User: The target is an OmpA family protein from Cytophagales.

Target sequence: MLGRATEEPQTVNRRVLLRKVAIGEVSALRHVFFDFGKATLQEASFEELNMMVTMMKQNQTMQVEIGGHTDDVGSDTFNKKLSQQRADAVRAYLTNNGITGRRIKSIGYGEERPIVSNDDESGGREINRRVEFKVIAK

Starting antibody Fv, numbered sequentially along each chain: VH: QVQLQQSGAELVKPGASVKISCKASGVLTSFPGLNWVKQRPGKGLEWIGQIFLNDGSTNYNGKFKGKATLTADKSSSTAYMQLSSLSSEDSAVYFCARNPGFVKGDPGYYWGQGTSVTVSS VL: DIQMTQTTSSLSASLGDRVTISCRASQDIYNDLNWYQQKPDGTVKLLIYYASKLHSGVPSRFSGSGSGTDYSLTISNLEQEDIATYFCQQDDGTSWTFGGGTKLEIK

Predicted starting complex, target first:
């Protein structure tokens, strides 16, 4: 019985599904967390980041872009810088775990690319505060 | 409180082996890579290799394959480097080192104090 | 293999000067570059990581810059305690490579 498998498919923790991600497709890293207003990774992030390390070690020609994103709180300039620093922190985690840095681009998009309205009652700002990855070569 | 503490100086004979250690507190579960660096007197820094404390995997500078063997004991958070078939060219200070991370709780200690190895007849 | 070159092996400067130490990579290293200070007693300390980020506790007179293959360390308002050898180092995730070092002396 599938039980409640119906709320599944947004997560990136499905390593089999990640192998099937096409070049150019974007996936969210939903369990990567930072201290408020900072680029410091919280320990809760390590499980998902370690899964990404494992995936990239198993797929040695894979290259990725790490995209940092914010909500609309704060100036555009502040958010662009913060999102870049957060993407850099994820990249550094991967390289500190043995992934070659040339396989990883890190880009901060600030608030420029919301995926839902920031005013959405379903937690739009929280959804927009995210880190994404995109496979750019296999 | 947490720091990279290396074992003490070694005086050894040519042809022998030596094993030196680098102890880090449990923070290294977040920073698994520990690197070893050689410095001969008056010379620059030379990377020997790295070991990842979480799974024991290693990468070596090809110049040191066969010379250096890196191991670790995860339960004590200690890395070891064994140098074999010692010659005068192996007389140097050996450092253990790691990169900083962008993670909460990084204690800010990235290099050990160094271990002097002297190879003499 | 990536090679890191510091063409200046020794540099003399006066107290209060601004000095710049250069480091060139043989290929793009994507800002995966650190700067280290080694004091005459052999102690090594991290100054700058990821090309430009100042490590905690390092005086703000130290700064790093550059991208691609060309990187620099700048020391403003040189102080006596800055007498040291400075190394650049790249980390590609699977190996480290050091520059040859630049020894800074006070005239």

Model: All structures and effects on binding here are computed, reflecting a prediction model's judgement of the interface rather than measurement.

User: Round 1 is heavy D55Y + heavy G101D + light Y30W. Asp55 and Gly101 graze the target's Lys57 and Asn96, and Tyr30 rests against its Arg102. What happens?

Model: The modelled interface deteriorates sharply. Tyr55 meets the target's Val53 and Trp30 its Lys105, while Asp101 finds no stable partner. Heavy CDR-H3 loses hydrogen bonds to the target's Asn96 and Leu41, suggesting the loop is unseated.

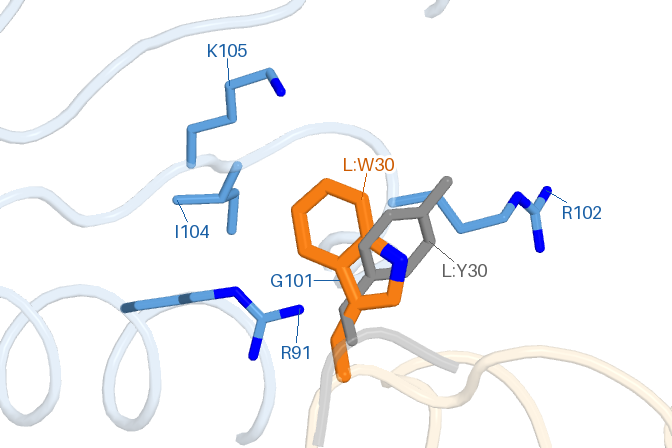
Light Y30W, old side chain gray and new orange, with target Arg102 and Lys105 in blue. Throughout, dashed lines are the polar contacts of just the one model drawn; some don't hold up in repeat predictions, and the text doesn't count them.

User: Round 2 is heavy L28F + P32G, in CDR-H1. Leu28 has no stable target contact, and Pro32 brushes the target's Asn96.

Model: The modelled interface improves, making this the running best. Phe28 has no lasting contact either, but Gly32's backbone hydrogen-bonds to the target's Asn97. Heavy Val27 and Phe31 settle against target Phe46, and heavy Ser30 bonds to target Glu43, though heavy Asn99 releases Asn96. Glycine's flexibility may let the loop fit closer.

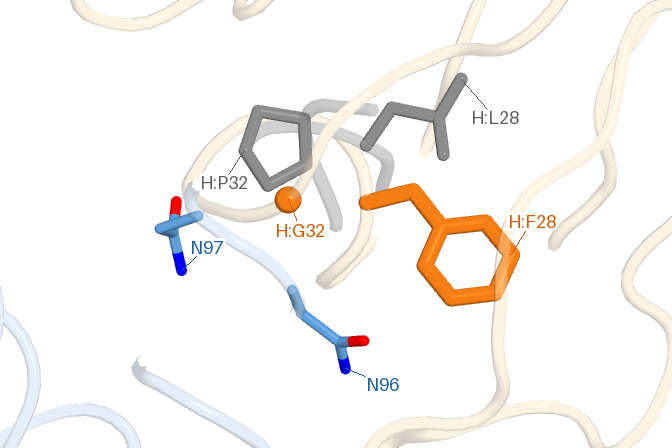
Heavy P32G and L28F, with target Asn96 and Asn97.

User: Round 3 adds heavy G33T + F52Y + F102M to that design. On the target, Gly33 bonds backbone to backbone with Asn96, and Phe52 covers Asn97 and Gly98. Phe102 lies against Ala89 and Ala92 while bonding to Leu41's backbone.

Model: A large deterioration follows in the modelled interface. Thr33 keeps its bond, but Tyr52 retains only Asn97 and Met102 only Ala89. A flat ring may cover the two alanines better than flexible methionine.

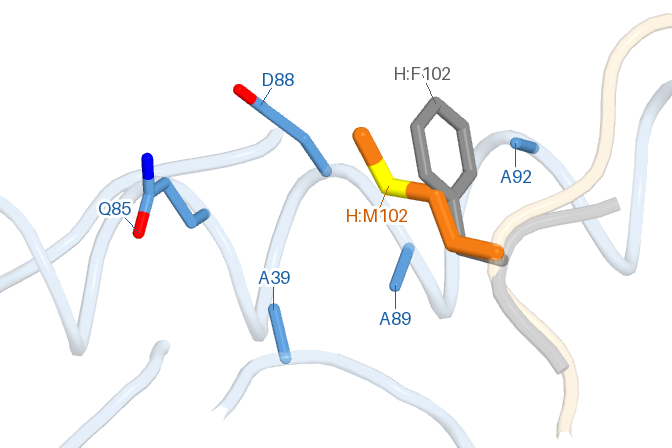
Heavy F102M, with target Ala89 and Ala92.

User: What about round 4, heavy G32P + G33N + N54F? The glycines bond to the target's Asn97 and Asn96, and Asn54 skims its Asn97.

Model: The modelled interface deteriorates. Pro32 and Asn33 contact the target's Asn96, and Phe54 its Asn50, but heavy Val27 and Phe31 leave target Phe46. Restoring rigid proline plausibly undoes the loop's closer fit.

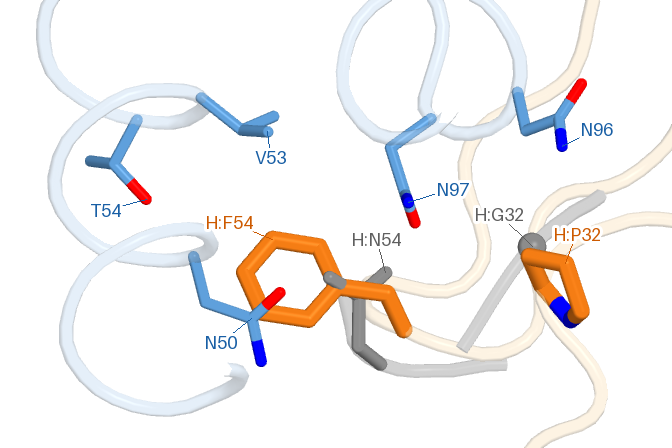
Heavy N54F and G32P, with target Asn50, Asn96 and Asn97.

User: Round 5 is heavy G33R + heavy G101D + light G93E. Gly33 bonds to the target's Asn96, which Gly101 grazes, and Gly93 lightly touches its Thr95, Gly98 and Ile99.

Model: The modelled interface deteriorates severely, and no reliable binding arrangement emerges. Three charged side chains may be too much where glycines lie close to the target, but individual effects cannot be separated.

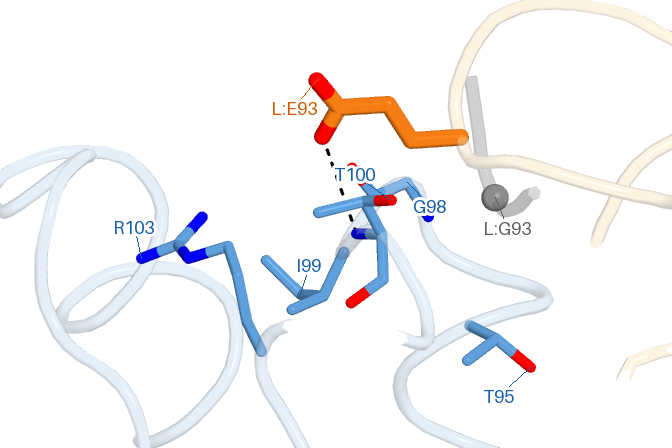
Light G93E, with target Thr95, Gly98 and Ile99.

User: Round 6 is heavy S30P + F31N + D55G. Ser30 bonds to the target's Glu43 and touches Phe46, Phe31 packs against its Phe46 and Tyr93, and Asp55 now forms a salt bridge with its Lys57.

Model: Here the modelled interface deteriorates greatly, leaving the antibody's placement uncertain. Swapping a ring for a small polar amide probably suits that aromatic patch poorly, and proline may distort the loop.

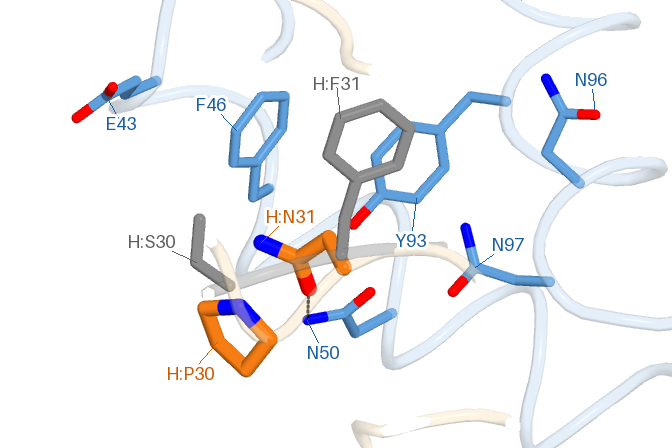
Heavy F31N and S30P, with target Glu43, Phe46 and Tyr93.

User: And round 7, heavy F31L + P100L? Phe31 sits against the target's Phe46 and Tyr93, and Pro100's backbone bonds to its Asn96.

Model: The result is a deterioration of the modelled interface. Leu31 only grazes the target's Phe46 and Asn50, and Leu100 brushes Asn96 without the bond. Hydrophobicity alone seems insufficient at 31, and proline may hold CDR-H3 in shape.

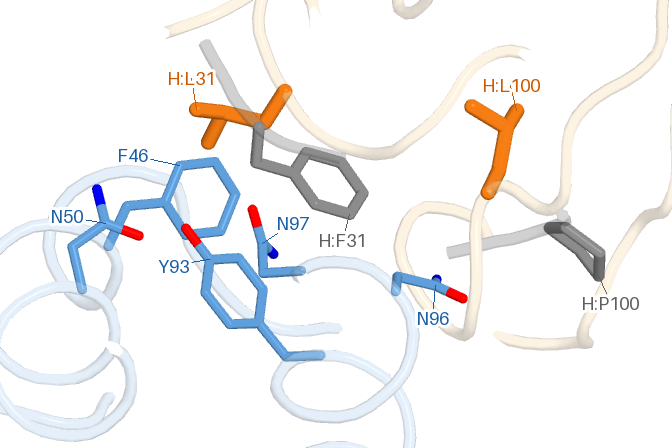
Heavy F31L and P100L, with target Phe46, Tyr93 and Asn96.

User: Round 8 is heavy S30G + F52Y + F102L. On the target, Ser30 contacts Glu43 and Phe46, Phe52 contacts Asn97 and Gly98, and Phe102 contacts Leu41, Ala89 and Ala92.

Model: The modelled interface deteriorates steeply. Gly30 loses its partners, although Tyr52 gains a bond to the target's Gly98 backbone. Leu102 shifts toward target Ala92 and Tyr93, and both it and heavy Lys104 lose their backbone bonds to Leu41. The ring at 102 may position this stretch, though both its replacements come with F52Y.

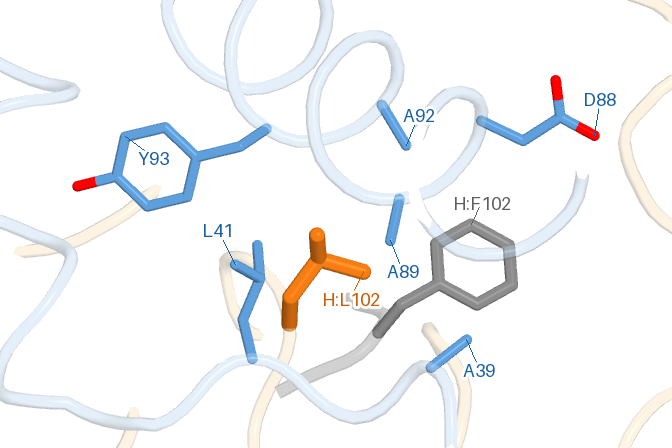
Heavy F102L, with target Leu41, Ala89, Ala92 and Tyr93.

User: Round 9 is light D32W + T94Y. Asp32 forms a salt bridge with the target's Arg91, and Thr94 skims its Gly98 and Thr100.

Model: The modelled interface suffers a major deterioration, with no dependable docking. Tryptophan cannot supply the negative charge that pairs with Arg91, and two bulky rings may crowd the surface.

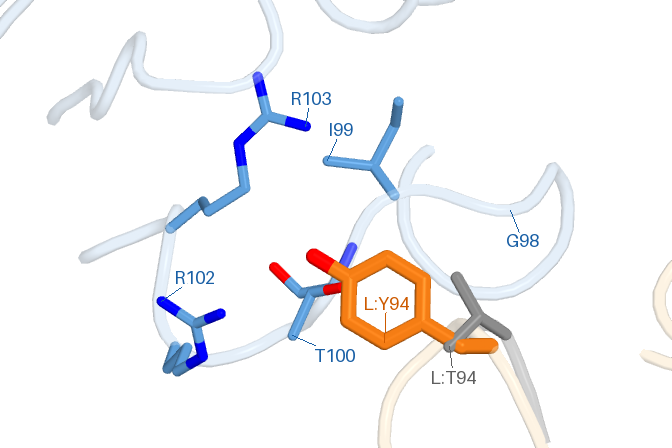
Light T94Y laid onto the earlier design's pose, with target Gly98 and Thr100.

User: Round 10 is heavy G32L + V103L + K104R. Gly32 bonds to the target's Asn97, and Val103 packs against its Leu41 and Phe46. Lys104 pairs with its Asp35 and bonds to Leu41's backbone.

Model: This deteriorates the modelled interface. Leu103 touches the target's Glu43 and Phe46, while Leu32 and Arg104 hold no stable contacts. Arginine keeps the charge yet loses the salt bridge, so fit probably matters too.

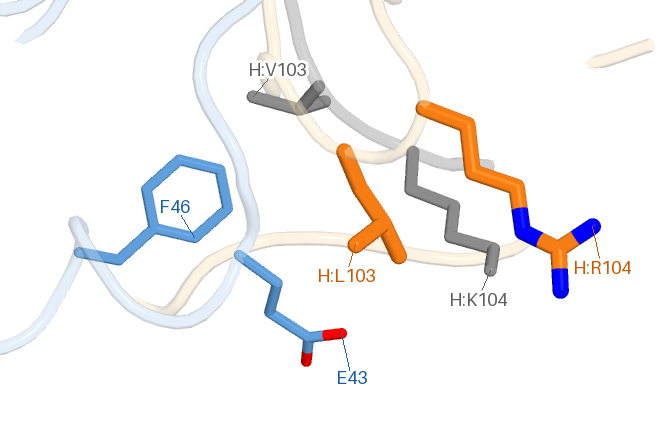
Heavy V103L and K104R, with the old binder laid onto the new pose, beside target Glu43 and Phe46.

User: Round 11 is heavy F31P + G32S. Phe31 contacts the target's Phe46 and Tyr93, and Gly32 bonds to its Asn97.

Model: The modelled interface deteriorates. Pro31 touches the target's Tyr93 and takes over bonding to Asn97, while Ser32 barely reaches the target. Heavy 27 and 31 both leave target Phe46, a loss the replacement bond apparently cannot offset.

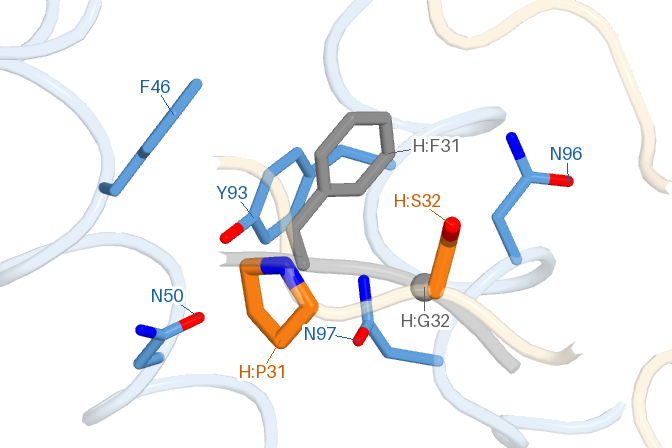
Heavy F31P and G32S, with target Phe46, Tyr93 and Asn97.

User: How does round 12 fare, heavy V103I + light D32Y? Val103 lies against the target's Leu41 and Phe46, and Asp32 pairs with its Arg91.

Model: There is a severe deterioration in the modelled interface, and no trustworthy arrangement. Removing the charge is the likelier cause, though isoleucine's extra bulk could contribute.

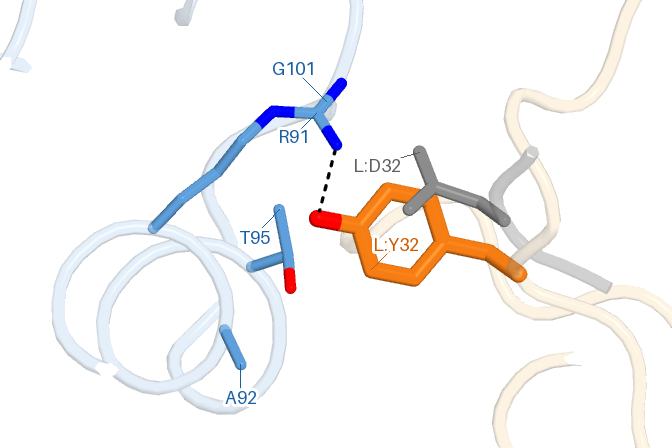
Light D32Y, with target Arg91 and Thr95.

User: Round 13 is heavy K104Q + light D32E. The old residues form salt bridges with the target's Asp35 and Arg91, respectively.

Model: The modelled interface deteriorates sharply. Gln104 merely brushes the target's Ala39 and Gln85, and Glu32 its Arg91 and Gly101. Both bridges vanish, along with several CDR-H1 contacts. Glutamine lacks the charge, and glutamate may be too long.

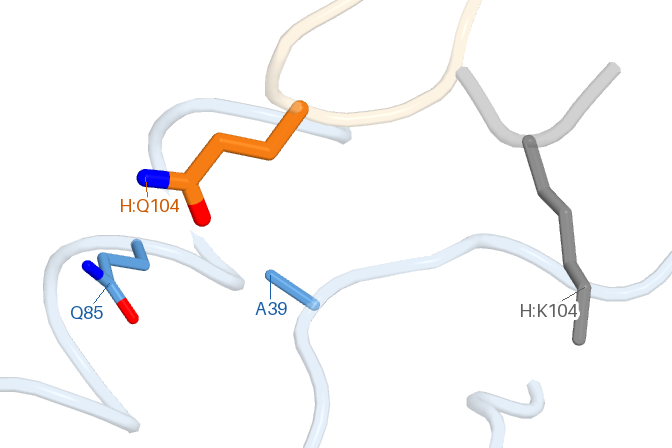
Heavy K104Q, with the old binder laid onto the new pose, beside target Ala39 and Gln85.

User: Round 14 is heavy D55T + heavy G101T + light D91N. Asp55 pairs with the target's Lys57, while Gly101 and Asp91 graze its Asn96.

Model: The modelled interface improves, and this becomes the running best. Thr55 gives up the salt bridge, while Thr101 and Asn91 still only graze Asn96. Heavy Asn99 regains its bond to Asn96 and heavy Lys104 packs against target Asp35 and Thr40, although heavy Ser30 releases Glu43. The new residues' own contacts don't explain the gain; they may help seat CDR-H3 indirectly.

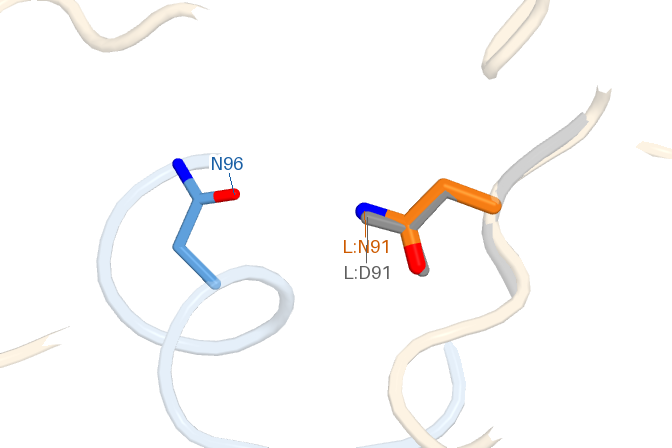
Light D91N, with target Asn96.

User: Which design is best overall?

Model: The round 14 design, carrying heavy L28F + P32G + D55T + G101T and light D91N. Its modelled interface is confidently predicted and greatly improved over the start.

Final sequence: VH: QVQLQQSGAELVKPGASVKISCKASGVFTSFGGLNWVKQRPGKGLEWIGQIFLNTGSTNYNGKFKGKATLTADKSSSTAYMQLSSLSSEDSAVYFCARNPTFVKGDPGYYWGQGTSVTVSS VL: DIQMTQTTSSLSASLGDRVTISCRASQDIYNDLNWYQQKPDGTVKLLIYYASKLHSGVPSRFSGSGSGTDYSLTISNLEQEDIATYFCQQNDGTSWTFGGGTKLEIK

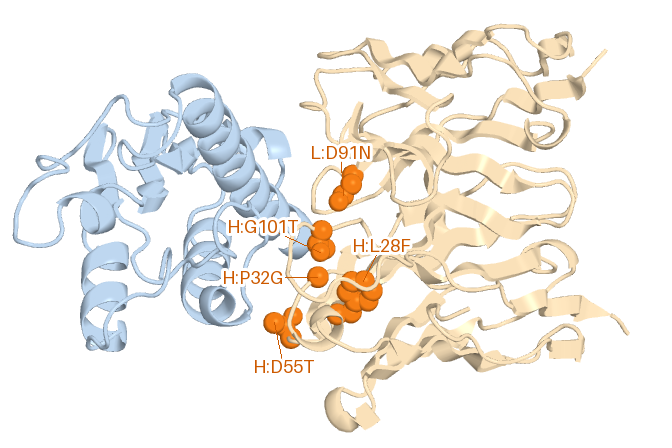
The whole final complex, target pale blue and binder pale orange, with side chains that differ from the start as orange spheres.

User: What does this target want from a binder?

Model: Substitutions come in groups, so each preference is an inference. The predictions favor aromatic rings at heavy 31, against the target's Phe46, and heavy 102, over its Ala89 and Ala92. Heavy Val103 supplies compact hydrophobic packing on target Leu41, Phe46 and Tyr93, and heavy Phe52 covers target Asn97 and Gly98.

They also favor hydrogen bonds from heavy Gly33, Asn99 and Pro100 to target Asn96, and backbone bonds from heavy 102 and 104 to target Leu41. Two salt bridges recur in the favored designs: heavy Lys104 with target Asp35, and light Asp32 with target Arg91. The one to target Lys57 appears dispensable.

The predictions argue against replacing the glycines at heavy 32 and 33, losing either ring at 31 or 102, or putting aspartate at heavy 101, where threonine is accommodated. They also disfavor altering the two salt bridges, even with residues of the same charge.